# Designing a nanobody against a FLYWCH-type domain-containing protein

The target is a FLYWCH-type domain-containing protein from Tubulinosematidae.

Target sequence: MKEELLKLYSLKNRELMVYDEYIYGFDKNNKHNRSWRCKIKGCKGRLYTDYEDKDVIKTVSHDHDPIPLEVAHIMIINKLRGLI

Starting nanobody, numbered sequentially along the chain: EVQLVESGGGLVQPGGSLRLSCAASGGTSSINFMGWFRQAPGKEREFVAAISLSTGIAAYADSVKGRFTISADNSKNTAYLQMNSLKPEDTAVYYCAKLRGIGYYDWGQGTLVTVSS

Here is the predicted structure of the unmutated complex.
């Protein structure tokens, strides 16, 4: 869980990505990658993945500590909805 | 301001079992979601398992999946961690946690689990 990409979904079915105990929302497709924005309001953390969302290309540091319990919470919600 | 008290830690041989409890008391909020973390000497605290008290649905770290089972008793505001097939690498102080707000947890004092032959 800590060093692997895990795709999850919000209650509104938006893509979420979990990596290294942080939660990201999808931002945009770029020319060579996909970018993801930390879900914590105001945080400058970013994640960049390949187009298949299989590999991490780079990250930008977060303004806060990892949020593992929140990760577990959204995982449980996704499990309840049958999405994982 | 929920007070969390862990219990059930101890010394066991590899392959053994232990059951941890985390009782929540105090504060003004209902306990809806509780988790377990552990910290081995010289290592970062890591997630172990969590449970929704209202649904009973759980999530586990890959390292414990299939060996540990988290459960809850809503009437007692208590979560349990059944640890089976224990290995030396499970040796750690185990902490109970509750989500207070985004990025803010209430923590217990910890209970030591030692797995040694």
């Amino acid at each position: 869980m800590k060093e692997e990409l895990l795709k999850l979904y919000s209650l509104k079915n938006r893509e979420l990505m979990v990596y290294d105990e942080y939660i990201y929302g999808f931002d945009k497709n770029n020319k060579h990658n996909r970018s993801w924005r930390c879900k914590i309001k105001g945080c400058k953390g970013r994640l960049y993945t390949d187009y298949e969302d299989k590999d991490v290309i780079k990250t930008v540091s977060h303004d806060h500590d990892p949020i593992p319990l929140e990760v577990a919470h959204i995982m449980i919600i996704n499990k309840l909805r049958g999405l994982i | 301001e929920v007070q969390l008290v862990e219990s059930g830690g101890g010394l066991v041989q590899p392959g053994g079992s232990l059951r941890l409890s985390c009782a929540a008391s105090g504060g003004t909020s209902s306990i809806n979601f509780m988790g377990w973390f552990r910290q081995a000497p010289g290592k970062e605290r890591e997630f172990v398992a969590a449970i929704s008290l209202s649904t009973g649905i759980a999530a586990y770290a890959d390292s414990v999946k299939g060996r540990f089972t988290i459960s809850a008793d809503n009437s007692k505001n208590t979560a349990y961690l059944q640890m089976n097939s224990l290995k030396p690498e499970d040796t750690a102080v185990y902490y109970c946690a509750k989500l207070r707000g985004i990025g803010y947890y209430d923590w217990g004092q910890g209970t030591l689990v030692t797995v040694s032959s």

Every structure and binding effect described here is computed, not measured.

## Design 1: L99W, I102S, Y104N

L99W, I102S and Y104N together are predicted to make the binder less potent than the starting nanobody. Neither version has a reliable placement on the target, so contacts cannot explain the effect of these CDR3 substitutions. The starting nanobody remains the working design.

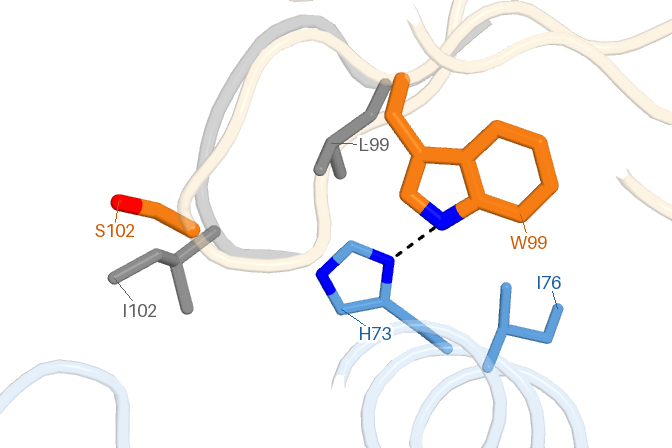
L99W and I102S near target His73 and Ile76, with the old binder laid onto the new pose, old side chains in gray, new ones in orange and target residues in blue. Dashes in these pictures mark polar contacts in a single prediction; the text follows the consensus of the predictions, so the two can differ.

## Design 2: F33W

With F33W present, the binder's hold is predicted to loosen. The aromatic side chain in CDR1 grows, but the binding geometry is uncertain both before and after, leaving the cause unknown. Phe33 stays.

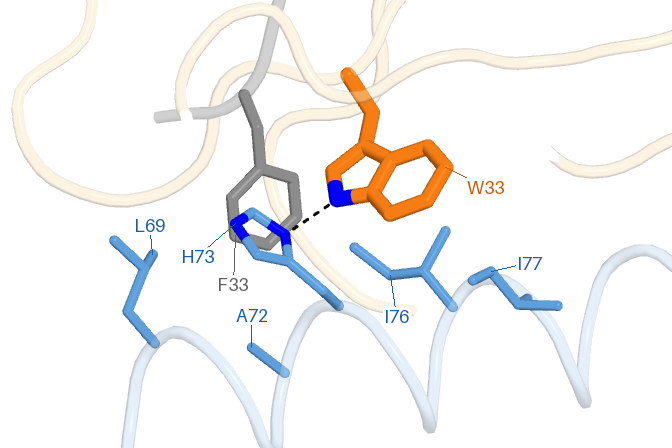
F33W beside target Leu69, Ala72, His73, Ile76 and Ile77.

## Design 3: K98T, I102F, Y104S

After K98T, I102F and Y104S, the modelled interface is more stable, and this becomes the working design. The binder now has a well-defined placement. In its CDR3, Phe102 packs against target Ile23, Lys39, Ile40, Ile67 and Glu70, while Thr98 only grazes target Leu69 and Ser104 grazes target Glu70.

A broad aromatic ring probably suits this cluster of isoleucines. The substitutions arrive together, however, so removing the binder's lysine or tyrosine could matter as much.

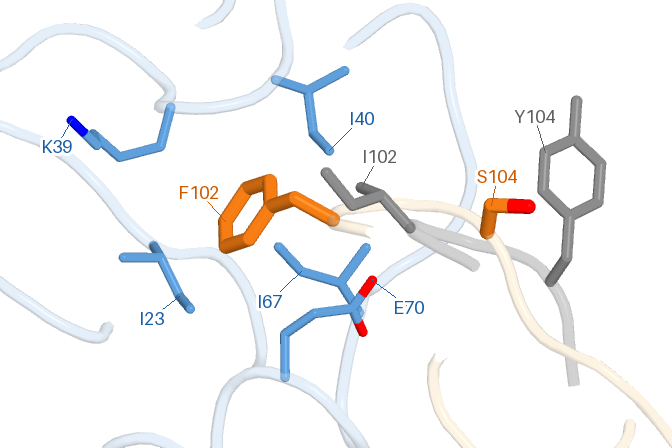
I102F and Y104S with target Ile23, Lys39, Ile40, Ile67 and Glu70.

## Design 4: G35S

G35S is expected to leave the binder far less potent than the working design and is dropped. Gly35 in CDR1 sits just within reach of target Leu69, and with serine there the placement becomes uncertain. Even a small polar side chain may crowd the space that the leucine needs.

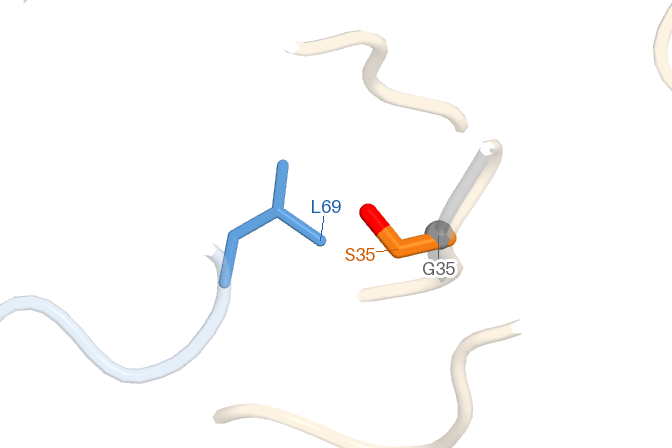
G35S beside target Leu69, overlaid on the earlier pose.

## Design 5: A50M, G101P, G103S

When A50M, G101P and G103S are present, the predicted hold loosens sharply, and none is kept. Beforehand, CDR2 Ala50 lightly touches target Leu69, Ala72 and Ile76. In CDR3, Gly101 grazes target Glu70, and Gly103 makes a backbone hydrogen bond to it.

The variant has no dependable pose. Methionine may crowd the target helix, or replacing two glycines may restrict the loop, but these effects cannot be separated.

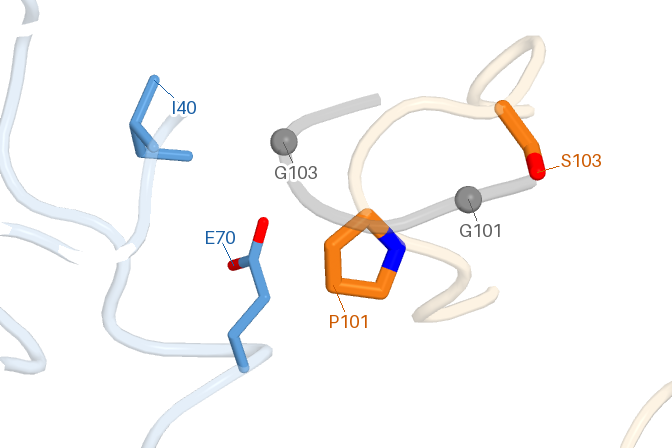
G101P and G103S near target Ile40 and Glu70, overlaid on the earlier pose.

## Design 6: S52L

The interface after S52L is predicted to be more stable, and Leu52 joins the working design. Serine at this CDR2 position hardly reaches target Ile76, whereas leucine packs against it. The gain plausibly comes from covering a hydrophobic part of the helix with a matching nonpolar side chain.

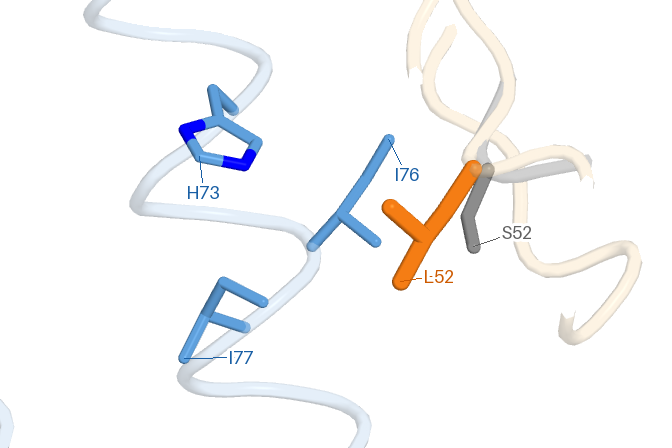
S52L beside target His73, Ile76 and Ile77.

## Design 7: Y105I

Y105I makes the binder far less potent in the prediction, so Tyr105 stays. This CDR3 tyrosine packs against target Leu69 and Glu70, and it hydrogen-bonds to both Glu70 and the Leu69 backbone. With isoleucine, no reliable pose emerges. Its shorter side chain has neither a ring nor a hydroxyl, which suggests that hydrophobicity alone is insufficient here.

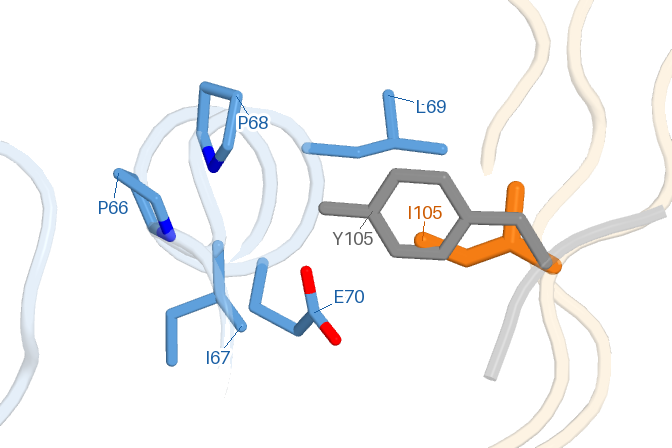
Y105I beside target Pro66 through Glu70, overlaid on the earlier pose.

## Design 8: G103N

With G103N, the computed hold loosens greatly, and the substitution is discarded. Binder Gly103 makes a backbone hydrogen bond to target Glu70, while the asparagine variant cannot be placed with confidence. Glycine allows backbone shapes that are costly for other residues, and CDR3 may need one next to its Phe102.

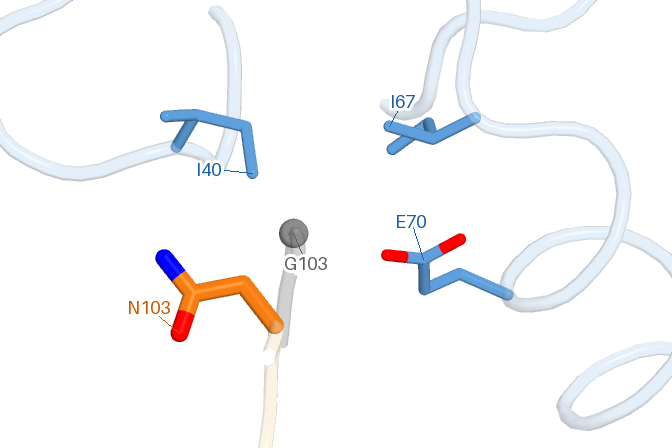
G103N near target Ile40, Ile67 and Glu70, overlaid on the earlier pose.

## Design 9: L52F

After L52F, the modelled interface is less stable, so Leu52 remains. The binder's leucine packs against target Ile76, and phenylalanine extends that contact to His73, Ile77 and Leu80. The wider contact does not account for the decline, though a rigid ring may fit the helix less comfortably than leucine does.

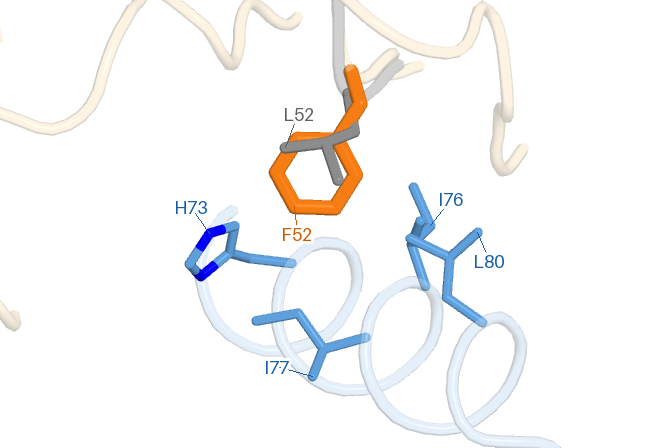
L52F beside target His73, Ile76, Ile77 and Leu80.

## Design 10: A58P

A58P is predicted to render the binder less potent than the working design and is not kept. Ala58 in CDR2 brushes target Ile76 and Lys79, whereas proline brushes only Ile76. Such faint contacts explain little, and the cost may instead come from proline constraining the binder's backbone.

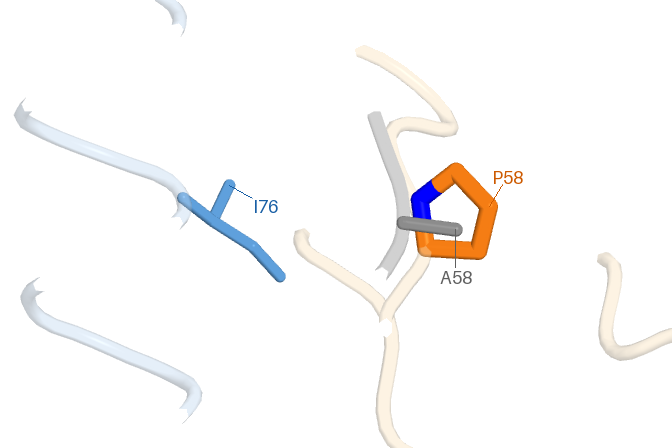
A58P near target Ile76.

## Design 11: F33D, L52S, Y105I

Once F33D, L52S and Y105I are present, the expected hold is far looser, and the working design stands. Binder Phe33 packs against target Leu69, Ala72 and His73, binder Leu52 covers target Ile76, and binder Tyr105 engages target Leu69 and Glu70. Replacing them leaves no trustworthy pose.

Y105I alone is already very damaging. The charged aspartate and small serine probably suit the nonpolar helix poorly too, but their share is unknown.

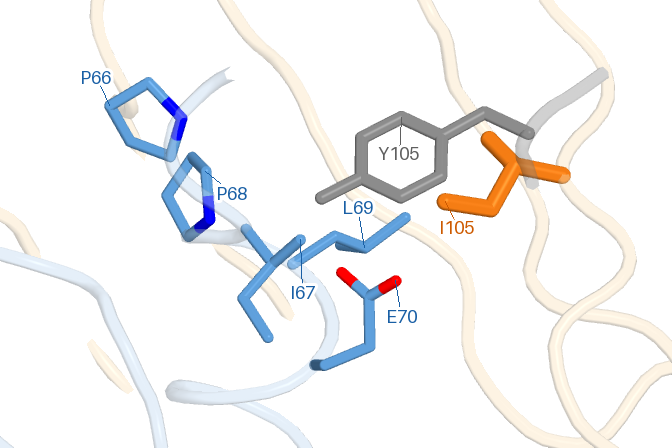
Y105I with target Pro66 through Glu70, overlaid on the earlier pose.

## Design 12: L52Y, A97I, S104W

Following L52Y, A97I and S104W, the predicted interface is far less stable, and all are dropped. In the working design, Leu52 rests against target Ile76, while CDR3 Ala97 and Ser104 skim target Leu69 and Glu70, respectively. Each substitution adds bulk, and the placement becomes unreliable. Crowding is a reasonable guess, with no single position to blame.

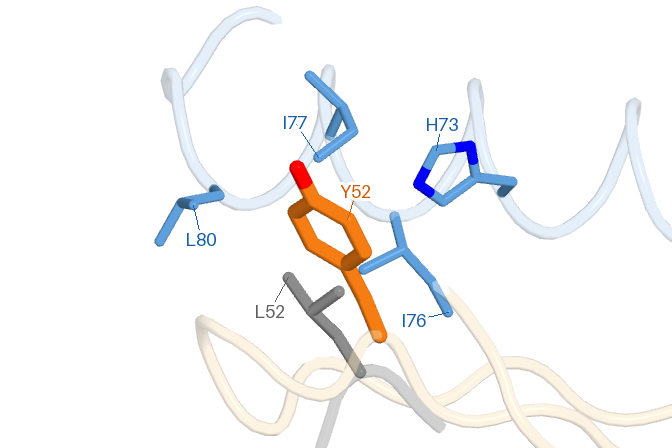
L52Y near target His73, Ile76, Ile77 and Leu80, overlaid on the earlier pose.

## Design 13: G101S

G101S is expected to make the binder more potent, and it enters the working design. Both glycine and serine at this CDR3 position only graze target Glu70, so the contacts do not explain the gain. Serine might reduce the loop's flexibility in a way that favors its bound shape.

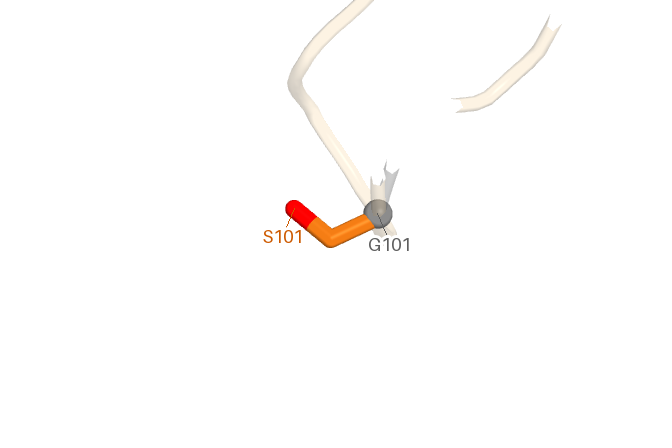
G101S, with no target residue close enough to be drawn.

## Design 14: A50Q, A97I, G103Q

With A50Q, A97I and G103Q in place, the modelled hold loosens severely, and none is carried forward. Binder Ala50 lightly touches target Leu69, Ala72 and Ile76, binder Ala97 grazes the same leucine, and binder Gly103 has its backbone hydrogen bond to target Glu70. The variant has no clear placement. Larger residues may crowd the helix, and losing Gly103 could be enough by itself, as design 8 suggests.

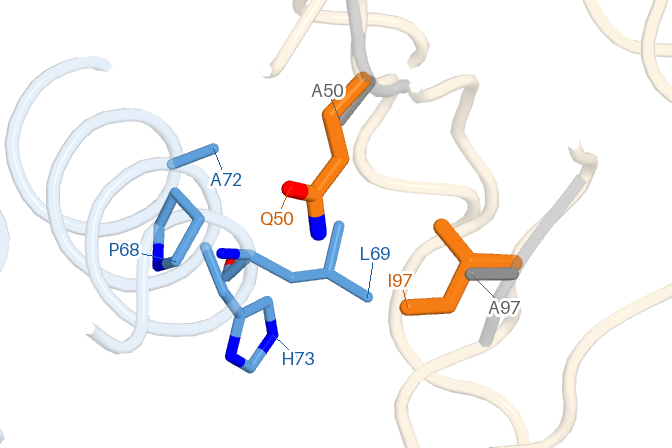
A50Q and A97I near target Pro68, Leu69, Ala72 and His73, overlaid on the earlier pose.

## Design 15: F33V, A58G

The interface after F33V and A58G is computed to be more stable, and both join the working design. In CDR1, Val33 keeps phenylalanine's packing against target Leu69 and His73 but gives up Ala72. In CDR2, Gly58 grazes target Ile76 much as alanine does.

Neighboring contacts also shift. Framework Phe47 trades target Ala72 for Leu69, and target His73 gains contact with binder Leu52 while losing binder Leu99. The smaller valine may let the helix settle differently, although a contribution from Gly58 cannot be excluded.

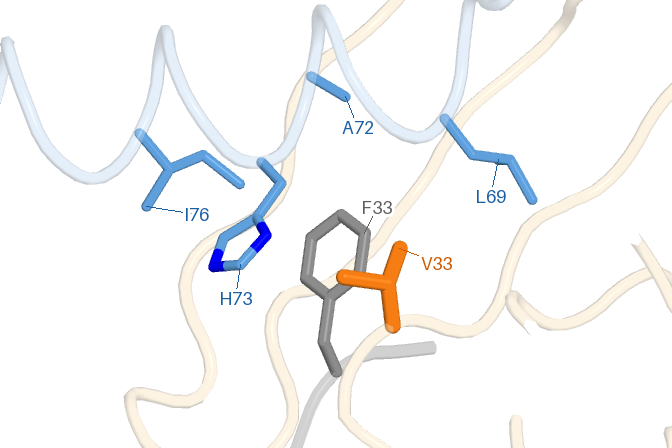
F33V beside target Leu69, Ala72, His73 and Ile76.

## Design 16: G103K

G103K is predicted to leave the binder far less potent, so Gly103 stays. Lysine preserves the backbone hydrogen bond to target Glu70 and adds packing against target Ile40. Meanwhile, binder Phe102 loses target Lys39, and binder Phe47 returns from target Leu69 to Ala72.

Keeping the hydrogen bond is evidently not enough. Repulsion from target Lys39 is possible, but uncharged asparagine also fares badly, so a need for glycine's small size or backbone freedom fits better.

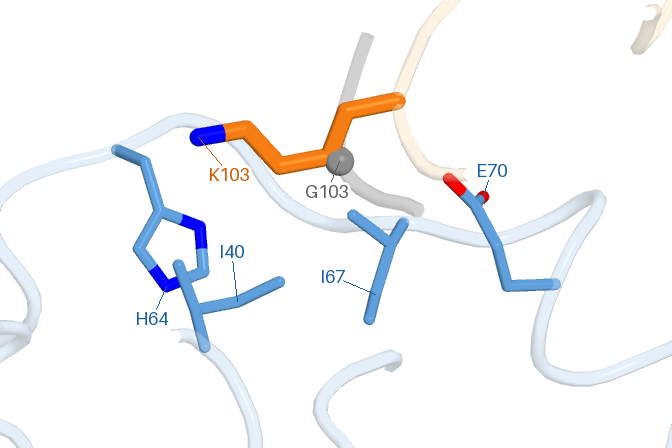
G103K near target Ile40, His64, Ile67 and Glu70.

## Design 17: G35N

With G35N present, the predicted hold loosens greatly, and Gly35 is retained. Its light touch on target Leu69 gives way to an uncertain pose, as happens with serine. Both results suggest that there is little room here, at least for a polar side chain.

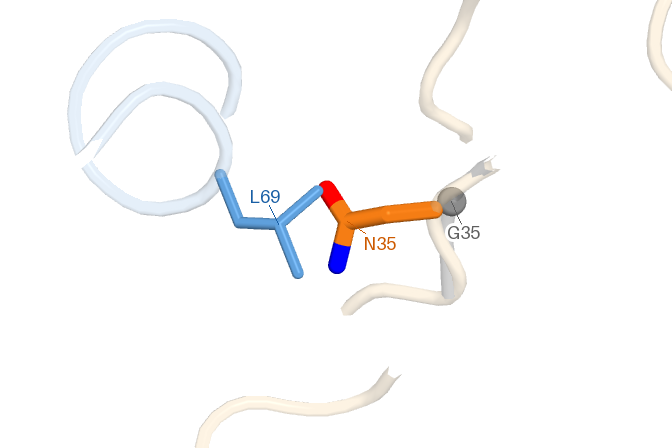
G35N beside target Leu69, overlaid on the earlier pose.

## What the predictions favor

Design 15 is the best overall, carrying F33V, S52L, A58G, K98T, G101S, I102F and Y104S. It has a confidently modelled interface and is predicted to bind far better than the starting nanobody.

Final sequence: EVQLVESGGGLVQPGGSLRLSCAASGGTSSINVMGWFRQAPGKEREFVAAILLSTGIGAYADSVKGRFTISADNSKNTAYLQMNSLKPEDTAVYYCATLRSFGSYDWGQGTLVTVSS

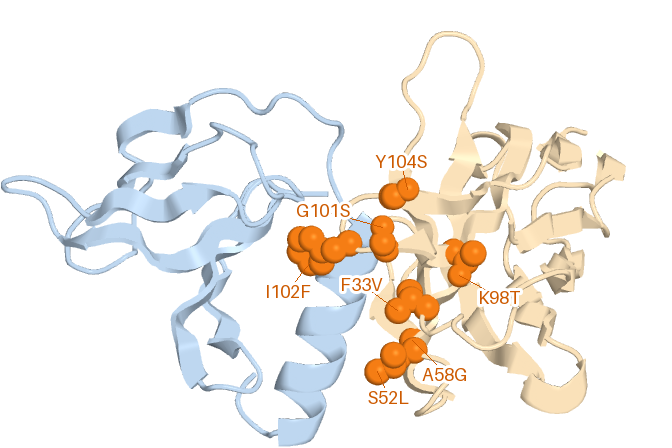
The final complex, with the target in pale blue, the binder in pale orange and side chains that differ from the start as orange spheres.

The predictions favor a mostly nonpolar surface along the target helix from Pro68 to Leu80. At one end, framework Phe37 and Phe47 cover target Pro68 and Leu69, binder Val33 meets target Leu69 and His73, and binder Leu99 meets target Leu69 and Glu70. Farther along, CDR2 Leu52 packs against target His73, Ile76 and Ile77, while binder Thr55, Ile57 and Ala59 between them cover target Ala72, Ile76 and Leu80. Moderate aliphatic side chains do best at binder position 52 and, less certainly, at 33.

In CDR3, the favored arrangement has aromatic Phe102 against the target's isoleucine cluster, Gly103 making a backbone hydrogen bond to target Glu70, and Tyr105 both packing and hydrogen-bonding at target Leu69 and Glu70. Serine is preferred to glycine at binder position 101.

The predictions argue against replacing binder Gly35, Gly103 or Tyr105, placing an aromatic ring at 52, or putting proline at 58. Enlarging binder Ala50 or Ala97 also looks risky, though that evidence comes only from combined substitutions.